A nanobody against the TatD hydrolase of a Parcubacteria group bacterium

A leucine on one helix of the TatD hydrolase from Parcubacteria group bacterium CG23_combo_of_CG06-09_8_20_14_all_35_6 is the landmark of this site, a greasy knob with a tyrosine and several acidic residues for neighbours. The binder is a 116-residue nanobody, numbered sequentially along its chain, as is the target. Every complex here is a model, and every outcome is predicted from those models rather than measured.

The target sequence is: MRGVIHCFTGNIEQAREYLDLGLYLGFNGIIFKNIQGINWQEIILKAPLDRILIETDSPYLTPPMAGVARNEPIFVKYVAQEIAKIKKLSYEEVTVQTTKNAQVLFNI

The starting design is: EVQLVESGGGQVETGGSLRLSCQASGSLSDLKLMAWFRQRPGKEREFVATIMIEDGASTYGSSVKGRFTISRDNAKSTVYLQMNSLKPEDTAVYYCYARRGSGKSWGQGTQVTVSS

That leucine, target Leu21, initially meets binder Leu33, Phe37 and Tyr97. Binder Thr50 and Met52 cover target Tyr18, while binder Arg99 pairs with target Glu17 and Asp20. Off the helix, the backbone of framework Phe47 hydrogen-bonds to that of target Arg2. Each mutant is made from, and compared with, the best design so far, called the working design.

The first mutant is p.Thr59Trp in CDR2, where the threonine rests against target Ile5. The predicted effect is negative, and threonine stays. The complex cannot be modelled with confidence, so crowding by the much larger indole is only a guess.

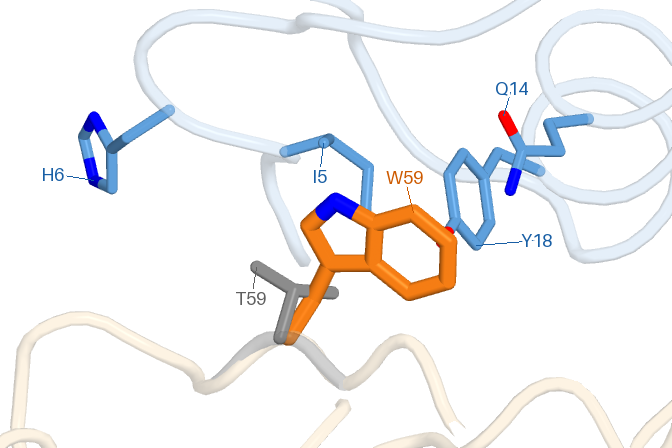
The p.Thr59Trp mutant laid onto the earlier pose, with the old side chain gray, the new one orange, and target Ile5, His6, Gln14 and Tyr18 blue. The close-ups each come from a single predicted structure, whose polar contacts are dashed; the discussion ignores those that don't recur across predictions.

In CDR1, p.Leu33Arg replaces a leucine that touches target Glu17 and Leu21. This mutant is inferior by the score and is set aside. No reliable pose emerges; presumably any attraction to Glu17 fails to repay the loss of a nonpolar partner for Leu21.

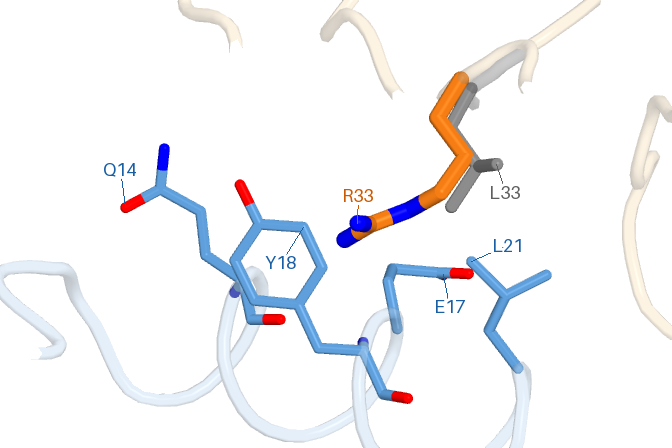
The p.Leu33Arg mutant superposed on the earlier pose, beside target Gln14, Glu17, Tyr18 and Leu21.

Next, p.Tyr97Arg changes a CDR3 residue that leans on target Leu21. It brings a predicted gain and enters the working design. Arg97 still lies against Leu21, which binder Phe37 no longer touches. Binder Lys32 gains a salt bridge to target Glu13, and binder Leu33 and Glu44 reach target Tyr18 and Arg2, respectively. A flexible, positive side chain may let the nanobody settle better against this acidic helix.

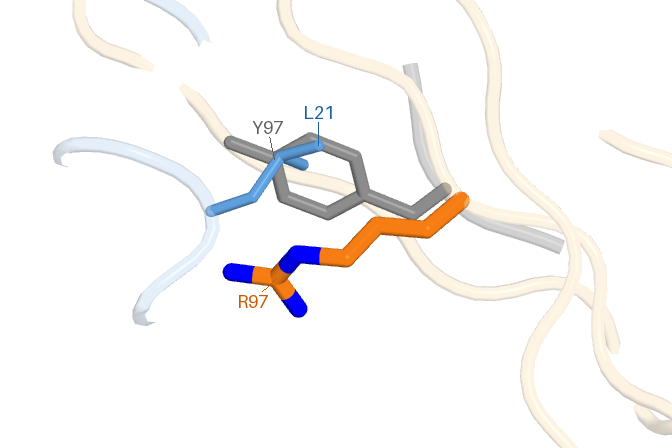
The p.Tyr97Arg swap next to target Leu21.

With p.Thr50Arg, the residue changed is a CDR2 threonine sitting on target Tyr18. The result is a large predicted loss, so Thr50 remains. There is no trustworthy pose to inspect, but a long, charged side chain probably fits poorly where a compact one meets the ring.

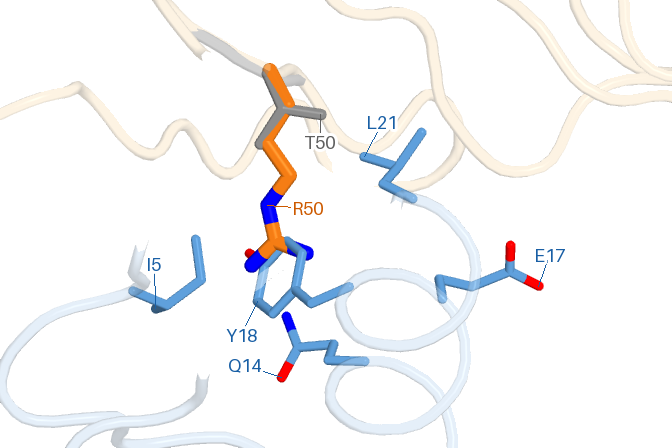
The p.Thr50Arg mutant overlaid on the earlier pose, among target Ile5, Gln14, Glu17, Tyr18 and Leu21.

Binder Leu33 now contacts target Glu17, Tyr18 and Leu21, and p.Leu33Asp puts an acid there. The swap is predicted to weaken binding greatly and is dropped. The model gives no dependable placement. A likely cause is that the carboxylate both removes hydrophobic contact and repels Glu17.

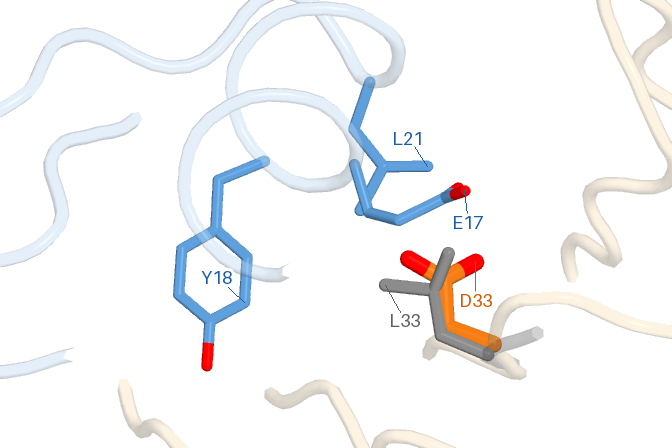
The p.Leu33Asp mutant placed on the earlier pose, with target Glu17, Tyr18 and Leu21.

Nearby in CDR1, p.Ala35Glu replaces a methyl group that touches target Leu21 in the working design. The predicted effect is strongly negative, and alanine is kept. The pose is uncertain, though glutamate would plausibly force both bulk and charge into a small nonpolar space.

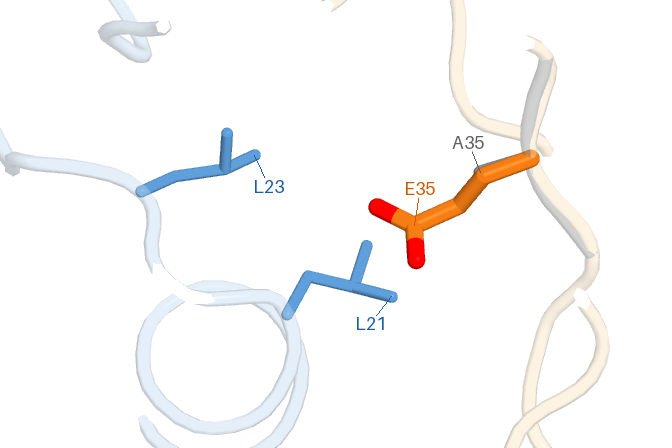
The p.Ala35Glu mutant laid over the earlier pose, near target Leu21 and Leu23.

The swap p.Met52Ser shortens a CDR2 side chain that spans target Gln14, Glu17 and Tyr18. By the score it is far inferior, and it goes no further. No convincing complex is found; serine is probably too short to cover that stretch of helix.

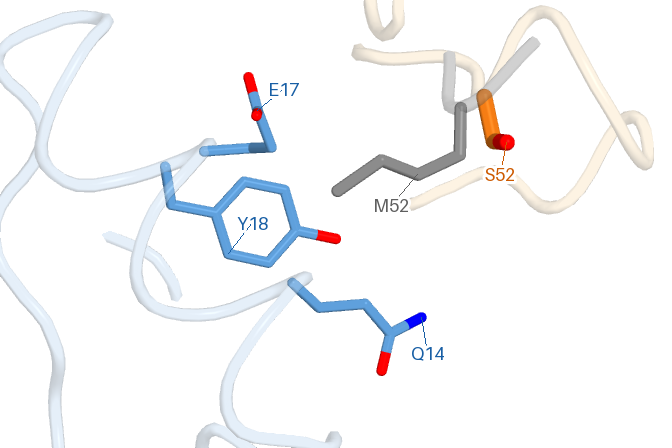
The p.Met52Ser swap with target Gln14, Glu17 and Tyr18.

In the same loop, p.Asp55Leu alters a residue that began with a hydrogen bond to target Gln14 and now only grazes it. A large predicted loss follows, and Asp55 stays. The mutant has no reliable pose, and so faint a contact does not explain the result. The aspartate may support the shape of the loop.

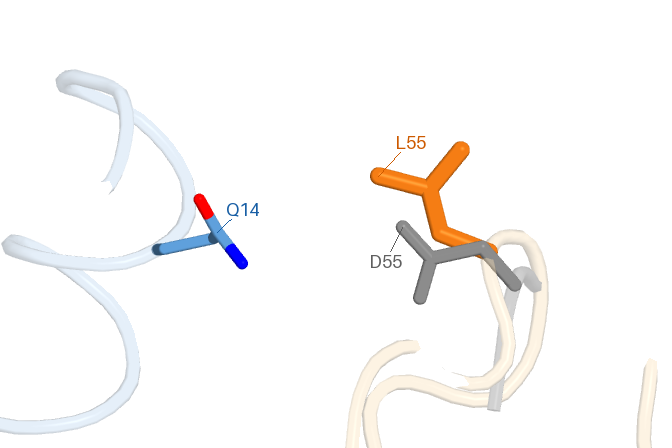
The p.Asp55Leu swap beside target Gln14.

Then p.Met52Trp puts an aromatic ring in place of the methionine lying across target Gln14, Glu17 and Tyr18. This is predicted to strengthen binding and is carried forward with Arg97. Trp52 keeps those contacts and adds a hydrogen bond to Tyr18. Binder Lys32 gains a salt bridge to Glu17, and Arg97 a hydrogen bond to the backbone of target Leu21, while binder Thr59 gives up its packing on target Ile5 and a hydrogen bond to Tyr18. The indole seems to suit this patch by combining a broad surface with a polar NH.

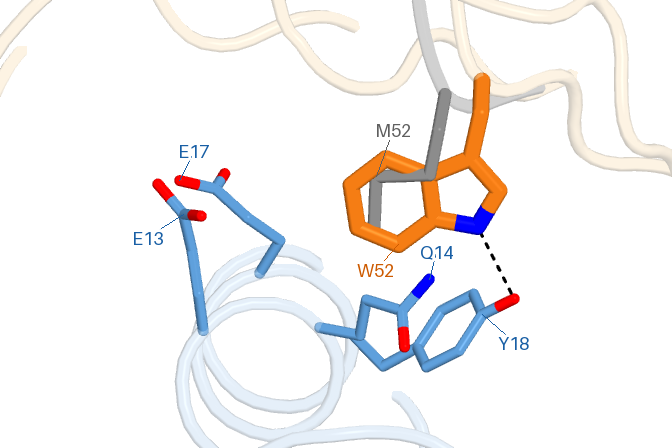
The p.Met52Trp swap against target Glu13, Gln14, Glu17 and Tyr18.

In CDR3, p.Arg99Lys exchanges the residue that forms salt bridges with target Glu17 and Asp20. The predicted effect is positive, so Lys99 joins the working design. Lysine keeps both bridges and the packing against Asp20, while binder Lys32 loses its bridge to Glu17. These contacts do not account for the gain.

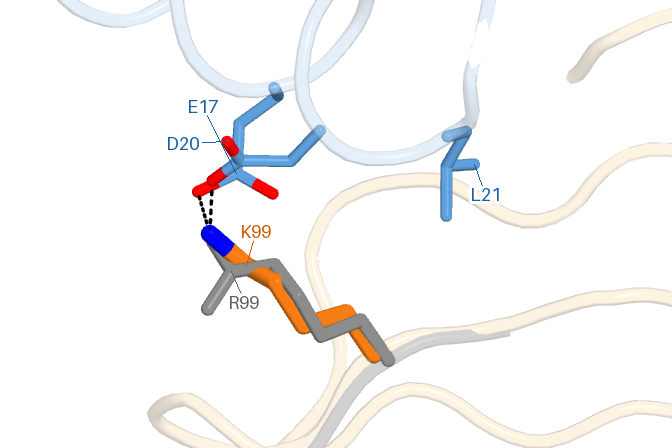
The p.Arg99Lys swap with target Glu17, Asp20 and Leu21.

At the same position, p.Lys99Gln offers target Glu17 and Asp20 a neutral amide instead of their lysine partner. Binding is predicted to weaken sharply, and lysine is retained. Gln99 hydrogen-bonds to Glu17 and to the backbone of target Leu21, on which it also rests, but leaves Asp20. Binder Arg97 loses its backbone hydrogen bond, although Lys32 regains its bridge to Glu17. Positive charge at 99 appears to matter more than hydrogen bonding alone.

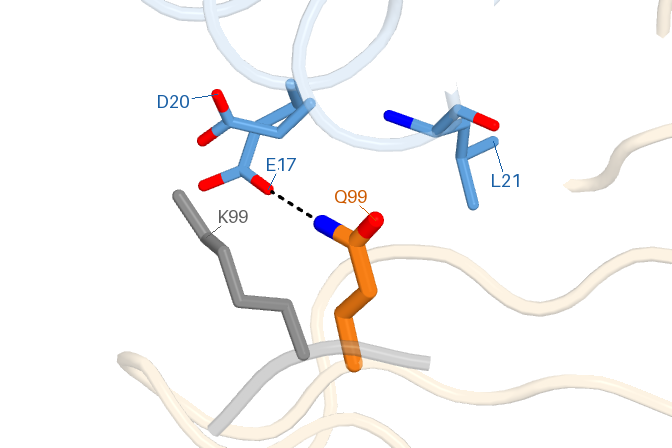
The p.Lys99Gln swap near target Glu17, Asp20 and Leu21.

The swap p.Thr59Trp comes up again, now that the threonine only brushes target Ile5 and Tyr18. It is once more a predicted loss and is discarded. This time the model places Trp59, with a hydrogen bond to Tyr18. The contacts leave the loss unexplained, but two different backgrounds suggest that so large a ring is unwelcome here.

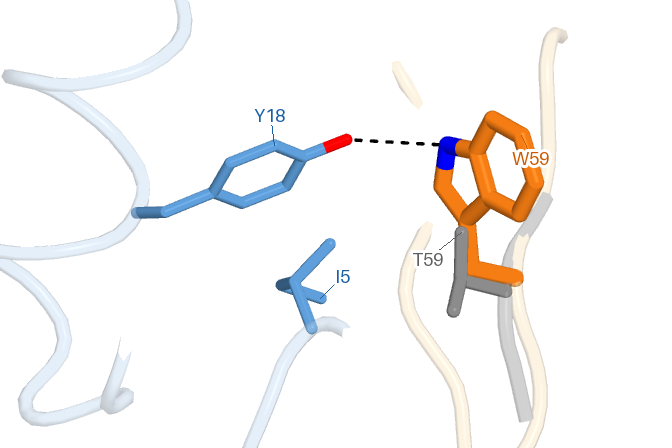
The p.Thr59Trp swap with target Ile5 and Tyr18.

Back in CDR1, p.Leu33Phe enlarges the side chain that meets target Glu17, Tyr18 and Leu21. The mutant is far inferior by the score, leaving the working design unchanged. Phe33 touches Glu17 and Leu21 but misses Tyr18. Binder Lys104 gains a salt bridge to target Asp20, yet binder Lys32 and Lys99 lose packing and Arg97 loses its hydrogen bond to Leu21. The rigid ring probably disturbs the fit along the helix.

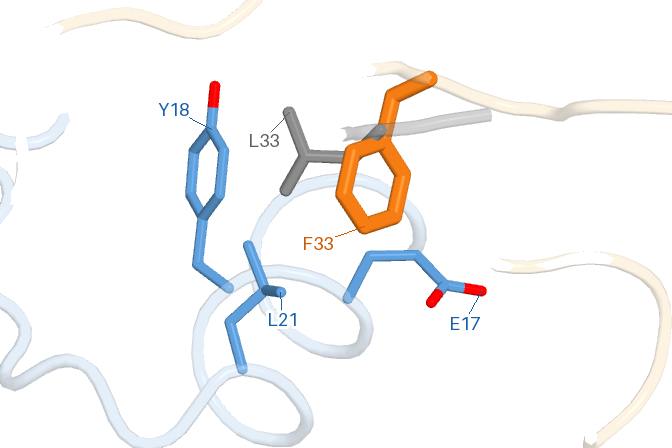
The p.Leu33Phe swap facing target Glu17, Tyr18 and Leu21.

With p.Leu33Tyr, the same leucine gives way to a phenol opposite those same target residues. The predicted effect is negative, and Leu33 stays. Tyr33 reaches only Leu21. Binder Phe37 and Arg45 pick up packing and Lys32 a bridge to Glu17, but Lys99 loses its packing on target Asp20, and binder Arg97 and Lys104 lose hydrogen bonds to the target backbone. As with phenylalanine, shape looks like the problem.

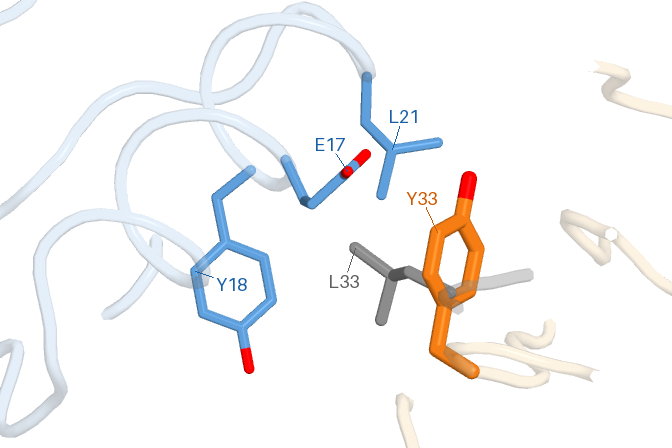
The p.Leu33Tyr swap alongside target Glu17, Tyr18 and Leu21.

The reversion p.Arg97Tyr replaces an arginine that both lies on target Leu21 and hydrogen-bonds to its backbone. It is predicted to weaken binding, so arginine remains. Tyr97 keeps the packing without the bond. Framework Phe37, Arg45 and Glu46 gain contacts, while binder Lys32 and Leu33 come away from target Glu17, and Leu33 from Tyr18 too. This supports the idea that Arg97 helps seat CDR1 on the helix.

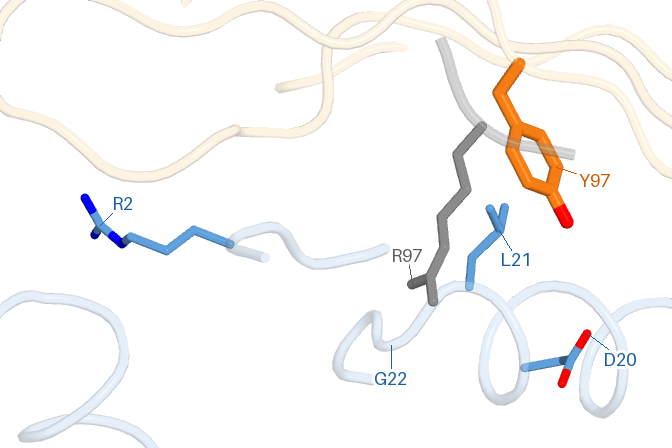
The p.Arg97Tyr swap with target Arg2, Asp20, Leu21 and Gly22.

The swap p.Thr50Glu puts an acid in place of the threonine against target Tyr18. The predicted loss is large, and the mutant is not kept. It cannot be placed reliably. Since arginine fares similarly, the trouble is probably length, or burial of a charge of either sign.

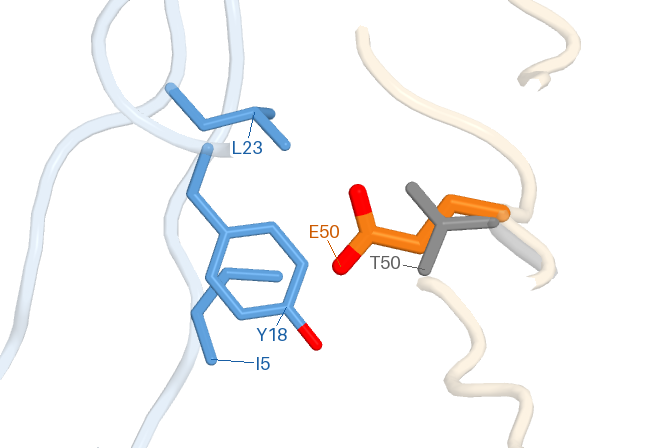
The p.Thr50Glu mutant superposed on the earlier pose, with target Ile5, Tyr18 and Leu23.

The best design overall carries p.Met52Trp, p.Tyr97Arg and p.Arg99Lys. It is far superior to the start by the score, and its interface is modelled with confidence.

Its sequence is: EVQLVESGGGQVETGGSLRLSCQASGSLSDLKLMAWFRQRPGKEREFVATIWIEDGASTYGSSVKGRFTISRDNAKSTVYLQMNSLKPEDTAVYYCRAKRGSGKSWGQGTQVTVSS

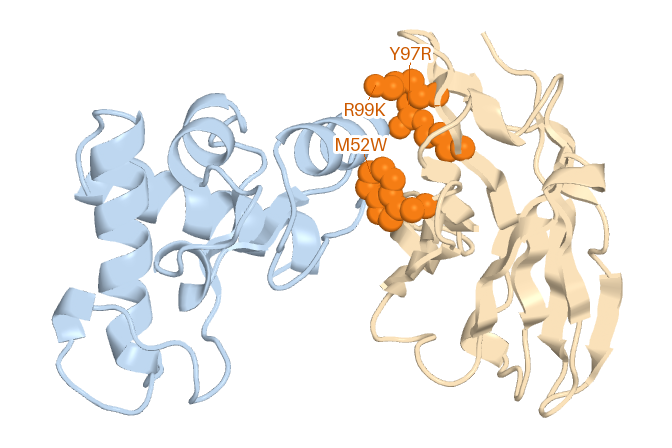
The whole final complex, with the target pale blue, the binder pale orange, and the changed side chains Trp52, Arg97 and Lys99 as orange spheres.

The predictions favor a binder that fits closely over target Tyr18 and Leu21 and meets the surrounding acids with positive charge. On the nanobody, that means leucine at 33, compact uncharged residues at 35 and 50, and a broad tryptophan at 52. Arginine at 97 is preferred against target Leu21 and its backbone, and lysine at 99 against target Glu17 and Asp20. Binder Lys32, Phe47 and Lys104 also hold the modelled interface, at target Glu13, Arg2 and Asp20 respectively, though no swap tests them. The predictions disfavor charged or aromatic residues at 33, long charged ones at 35 and 50, serine at 52, leucine in place of Asp55, tryptophan at 59, and loss of the positive charge at 99.